The target was an SMc04008-like domain-containing protein from bacteria.

Target sequence: MTDTRTELEAAVFRRLVQHLRDRPEVQNIDLMNLAGFCRNCLSNWYADAAAEKGEPIDKEAARELVYGMPYAEWKARHQTEATPEQQAAFAAKQAAAHKA

Starting minibinder sequence: SSSSSSDALRDFIKDLLKLVKDLKKPLEDYRDKNGGKKKGDSDDESLAKLIATLSAIEASLEEALAKS

Structure prediction before any mutation:
């Protein structure tokens, strides 16, 4: 009970990360436009939590935890250039989110 | 690319939406069971924020499906 919440939060994180690893063709800009967060958001959140616990980690190490491989390798294998349509949707979403 | 990519993205949205709903349920059950008032008020706020974030993601995904 005292640790159950932490275990639940960790399980949520791990399942979400695995789900994203299973769909590498889905671009981070697609995630931002569809869901409001992306793989890099997760890695930043992880790094922030590590720093809060007094165990800061390098941003690249946090990315490897989320991507399951070095980020440069993931980009080479899976990242595509954002289309004008994706960029426009992202800009619109950012403007709306900024007001929240 | 076009036809396959669009179908794959819609399937991903559906799968992620289901995952987000499934992830929220145990968190909500935990919150309801542990009612917050007892202790861990700051911990309760963190859990509430996580549930709210998942709910916002859920809403975004539902909107995306409606447009796809």
């Amino acid at each position: 009970m005292t640790d159950t919440r932490t275990e639940l939060e960790a399980a949520v994180f791990r399942r979400l990360v695995q789900h994203l690893r299973d769909r590498p063709e889905v671009q981070n800009i697609d995630l931002m436009n569809l869901a409001g967060f992306c793989r890099n958001c997760l890695s930043n959140w992880y790094a922030d939590a590590a720093a809060e616990k007094g165990e800061p980690i390098d941003k690249e190490a946090a990315r490897e935890l989320v991507y399951g491989m070095p980020y440069a390798e993931w980009k080479a294998r899976h990242q595509t250039e954002a289309t004008p349509e994706q960029q426009a949707a992202f800009a619109a979403k950012q403007a709306a989110a900024h007001k929240a | 690319s076009s036809s396959s990519s669009s179908d794959a993205l819609r399937d991903f949205i559906k799968d992620l939406l289901k995952l987000v709903k499934d992830l929220k349920k145990p968190l909500e059950d935990y919150r309801d069971k542990n009612g917050g008032k007892k202790k861990g008020d700051s911990d309760d706020e963190s859990l509430a924020k996580l549930i709210a974030t998942l709910s916002a993601i859920e809403a975004s995904l539902e909107e995306a499906l409606a447009k796809s």

All structures and binding effects reported here were predicted by computation, and none was measured.

In round 1, the binder bearing A64L, in helix 2, was predicted to engage the target less tightly than the parent, which was the starting design. Neither could be placed reliably on the target, so no contact explained the cost of the larger side chain.

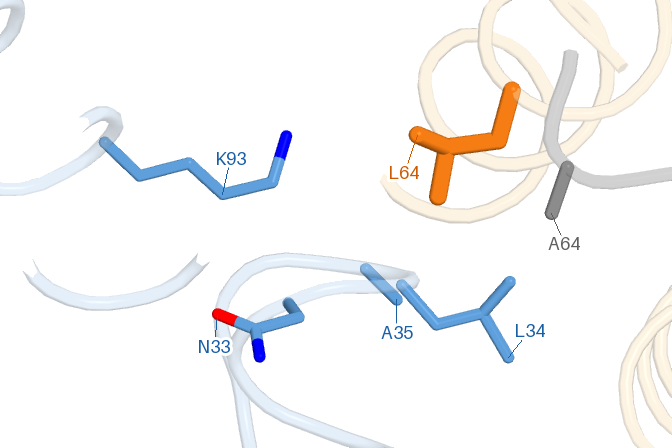
A64L near target N33, L34, A35 and K93, with the old side chain gray, the new one orange and target residues blue. Only one of the repeated predictions is pictured each time, with dashes for its possible hydrogen bonds; the discussion ignores those that don't recur across predictions.

In round 2, the model indicated that L23N, in helix 1, probably lowered affinity. The binding mode was uncertain with either residue. A polar amide may have weakened the helix or its nonpolar face, and the leucine was retained.

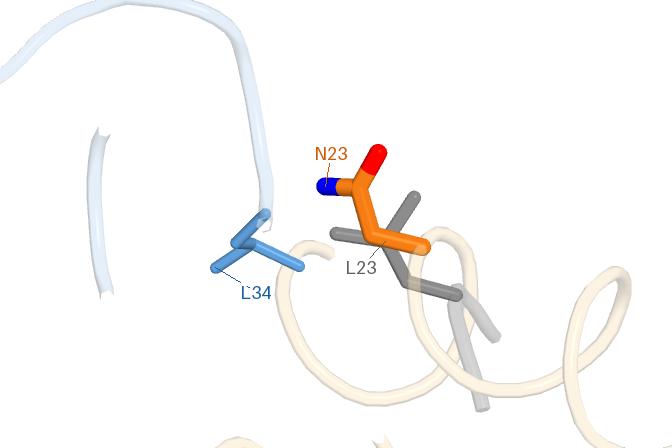
L23N near target L34, with the old binder laid onto the new pose.

Relative to the parent, D22E in round 3 was predicted to bind better, and it became the new parent. The complex now had a defined arrangement, but E22 made no persistent target contact. Glutamate keeps the charge and favors helices more than aspartate does, so it may have steadied helix 1.

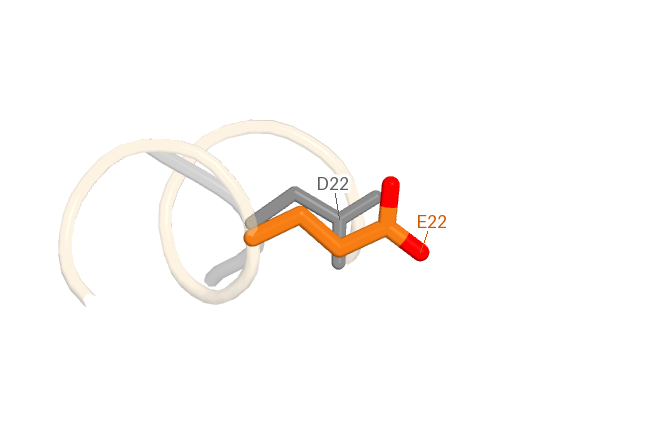
D22E, with no target residue close enough to be drawn.

In round 4, the binder bearing A64R was expected to hold the target less tightly than the parent. A64 had rested against target L34, whereas the arginine variant had no dependable placement. Since leucine had also fared worse here, this nonpolar contact seemed to suit a small residue.

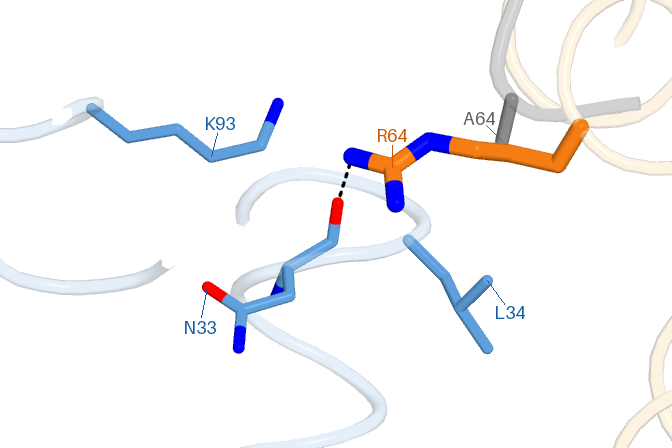
A64R near target N33, L34 and K93.

Per the model, Y30V in round 5 probably reduced affinity sharply. Y30, in helix 1, had lain against target T4, R5 and L8, and with valine the binder's position became uncertain. The short, branched side chain presumably could not cover the same surface as the ring.

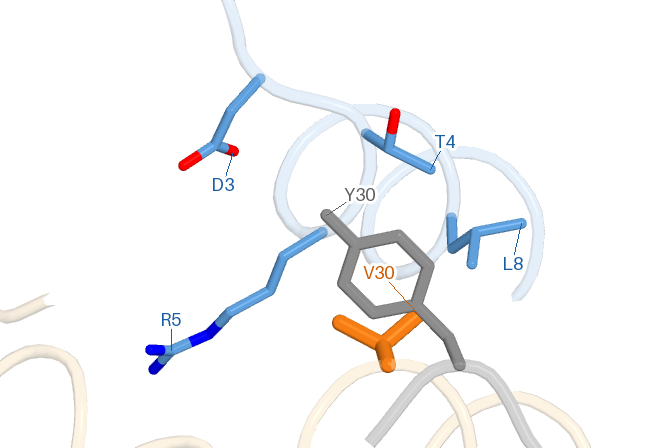
Y30V near target D3, T4, R5 and L8.

Compared with the parent, L47D in round 6 was computed to bind far worse. L47, in helix 2, had contacted target R5, and the variant lacked a well-defined complex. Although aspartate can pair with arginine, it may have given up nonpolar contact while bringing a negative charge too close to target E9.

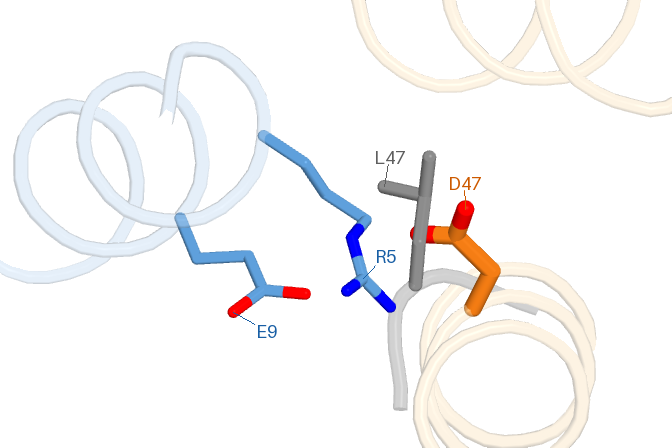
L47D near target R5 and E9.

In round 7, the binder bearing L19P was predicted to engage the target much less tightly than the parent. L19 had sat against target R15 and H19, and the variant could not be positioned reliably. Proline likely both removed that fit and distorted helix 1, as it cannot donate a backbone hydrogen bond.

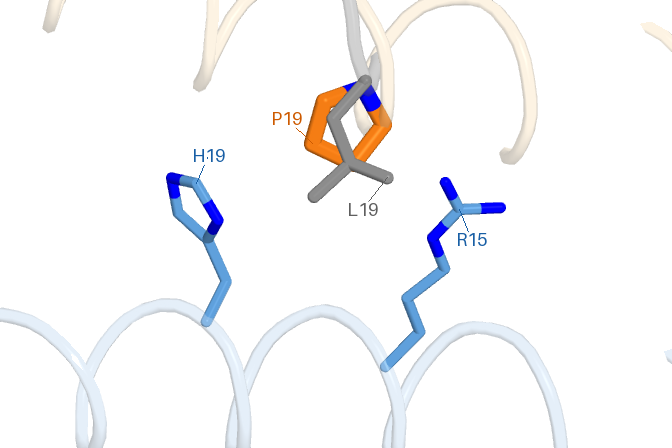
L19P near target R15 and H19.

According to the model, L54S in round 8 probably caused a large drop in affinity. L54, in helix 2, had only grazed target V12, yet serine left the binding mode unresolved. So light a contact did not explain the loss, and the leucine may also have supported the binder's own core.

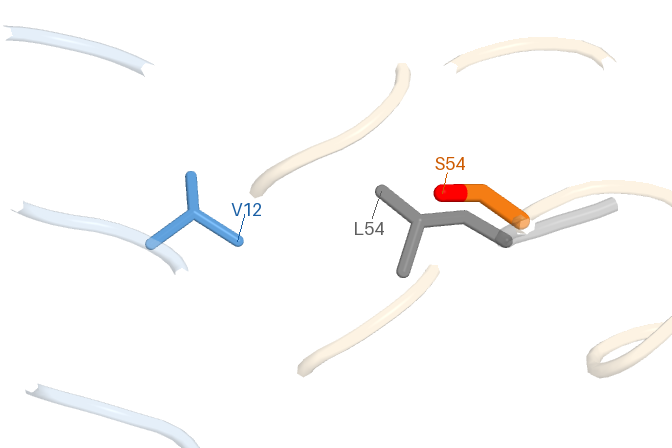
L54S near target V12.

Relative to the parent, L19F in round 9 was predicted to bind far worse. The leucine's contacts with target R15 and H19 gave way to an uncertain complex. Phenylalanine is nonpolar and tolerated in helices, which suggested that shape also mattered here and that the rigid ring fitted poorly.

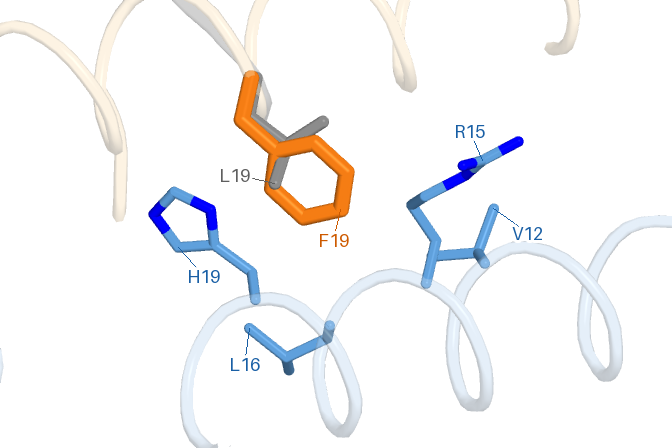
L19F near target V12, R15, L16 and H19.

In round 10, the binder bearing L27I was expected to grip the target much less tightly than the parent. L27, in helix 1, had nestled against target L8 and V12, but no clear arrangement emerged with isoleucine. The two residues are isomers, so branching nearer the backbone may have spoiled a close fit or strained the helix.

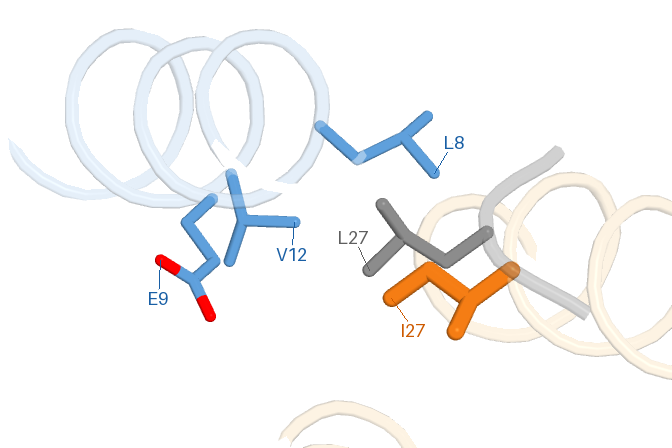
L27I near target L8, E9 and V12.

Per the model, L19I in round 11 probably weakened binding greatly. The parent's contacts with target R15 and H19 again had no reliable counterpart. Together with the proline and phenylalanine results, this implied a preference for leucine's particular shape and helix-forming tendency, beyond nonpolar character alone.

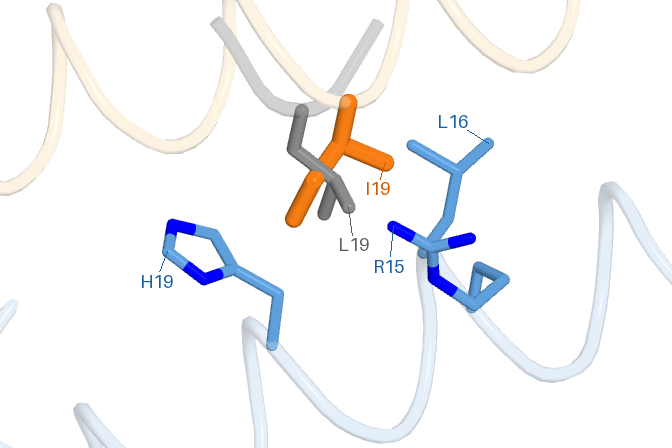
L19I near target R15, L16 and H19.

Against the parent, Y30M in round 12 was computed to bind far worse. The tyrosine had covered target T4, R5 and L8, while the methionine variant had no settled position. Neither valine nor this longer, flexible chain had substituted for it, suggesting that the site favored a broad aromatic side chain.

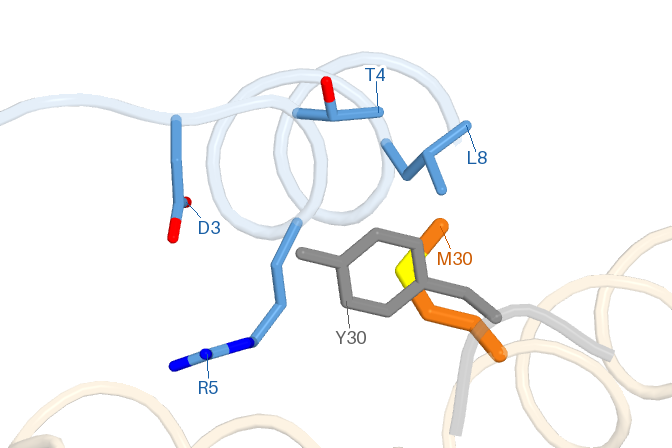
Y30M near target D3, T4, R5 and L8, with the variant laid onto the earlier design's pose.

In round 13, the binder bearing L16Q was predicted to engage the target far less tightly than the parent. Binder L16, in helix 1, had touched target H19, and glutamine left the complex poorly defined. The polar amide was probably a poor substitute for a nonpolar surface. Rounds 4 to 13 thus left the D22E parent unchanged.

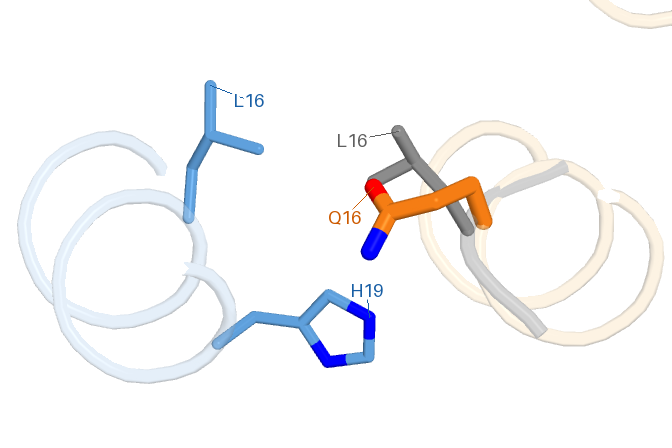
L16Q near target L16 and H19, with the variant laid onto the earlier design's pose.

In round 14, the model indicated that S4L and L50M together probably raised affinity, and both were carried forward. In the binder's N-terminal loop, S4 had made no lasting target contact, whereas L4 met target V26. In helix 2, L50 had touched target E9, and the longer M50 reached target V12 as well. Both mutations added nonpolar contact, but neither was tested alone, so the gain could not be assigned to either.

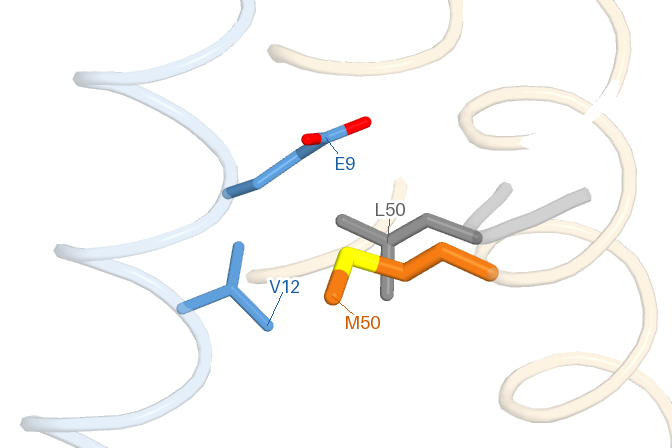
L50M near target E9 and V12.

Relative to this parent, L47H in round 15 was predicted to bind better, and it was kept. Like leucine, histidine lay against target R5, but it also contacted target E9 and formed hydrogen bonds to it, including through the backbone. A compact ring able to donate a hydrogen bond appeared to suit this charged patch better than leucine or the acidic aspartate.

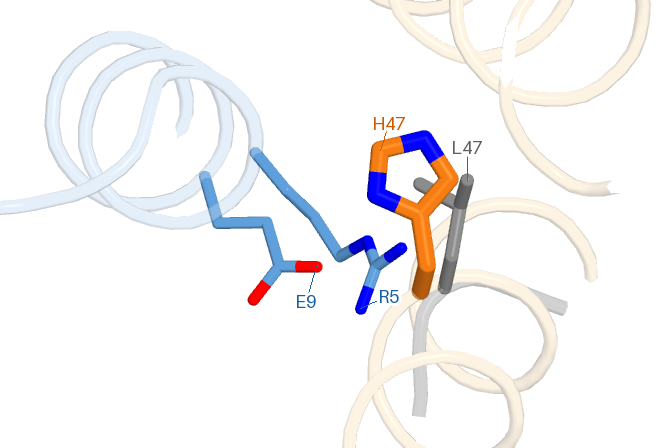
L47H near target R5 and E9.

In round 16, the binder bearing H47Y was expected to hold the target much less tightly than the parent, so histidine stayed. H47 had contacted target R5 and hydrogen-bonded to target E9, while the tyrosine variant could not be placed with confidence. Tyrosine can also donate a hydrogen bond, but its larger ring and more distant hydroxyl probably did not fit the same space.

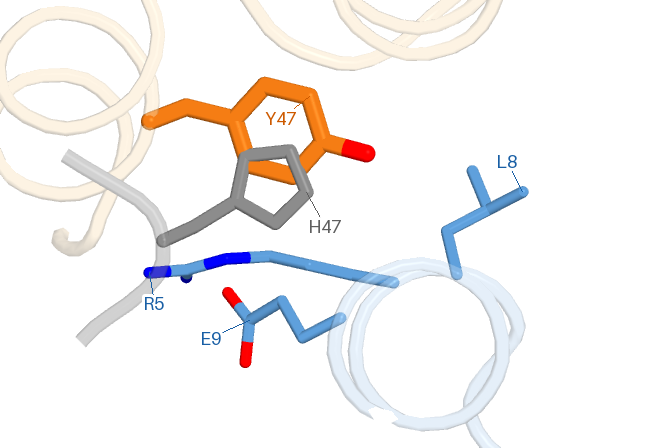
H47Y near target R5, L8 and E9.

Per the model, S46R in round 17 probably boosted affinity, and it was retained. In helix 2, the hydrogen bond from S46 to target E9 was replaced by a salt bridge, and binder L27 gained contact with the same glutamate. R46 also came close to the like-charged target R5, but the attraction to target E9 apparently outweighed any repulsion.

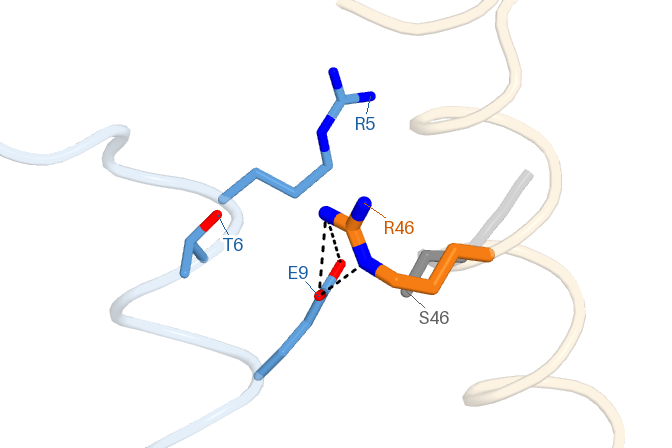
S46R near target R5, T6 and E9.

The best design overall carried S4L, D22E, S46R, L47H and L50M. It was predicted to bind far better than the starting design, through a confidently modelled interface.

Final minibinder sequence: SSSLSSDALRDFIKDLLKLVKELKKPLEDYRDKNGGKKKGDSDDERHAKMIATLSAIEASLEEALAKS

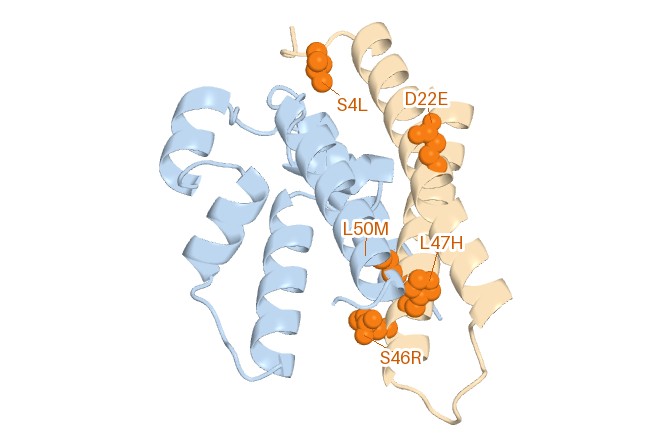
The final complex, with the target pale blue, the binder pale orange and side chains that differ from the start shown as orange spheres.

Overall, the predictions favored closely fitted nonpolar side chains along the target helix running from T4 to H19. These were binder Y30 over target T4, R5 and L8, binder L27, L23, M50 and L54 around target V12, and binder L19 against target H19. Leucine was also preferred to glutamine at binder position 16, although it had no clear target contact in the final model.

The target's charged residues called for complementary partners. Target E9 favored a positive residue at binder position 46 and a compact hydrogen-bonding ring at 47. In the final model, target R5 formed salt bridges with binder D43 and D44, and target R15 formed one with binder E22.

Elsewhere, binder L9, I13, S60, L61 and A64 covered target L34 and A35, with a backbone hydrogen bond between binder L61 and target L34. Binder L4 and F12 met the region around target V26, while binder T53 and I57 touched target W45 and F37, respectively. Of these positions, only 64 was varied on its own, and alanine was preferred there.

The predictions argued against enlarging binder position 64, removing the ring at 30, placing aspartate or tyrosine at 47, and making 16, 23 or 54 polar. They also disfavored reshaping the leucines at 19 and 27, where even isoleucine carried a large predicted cost.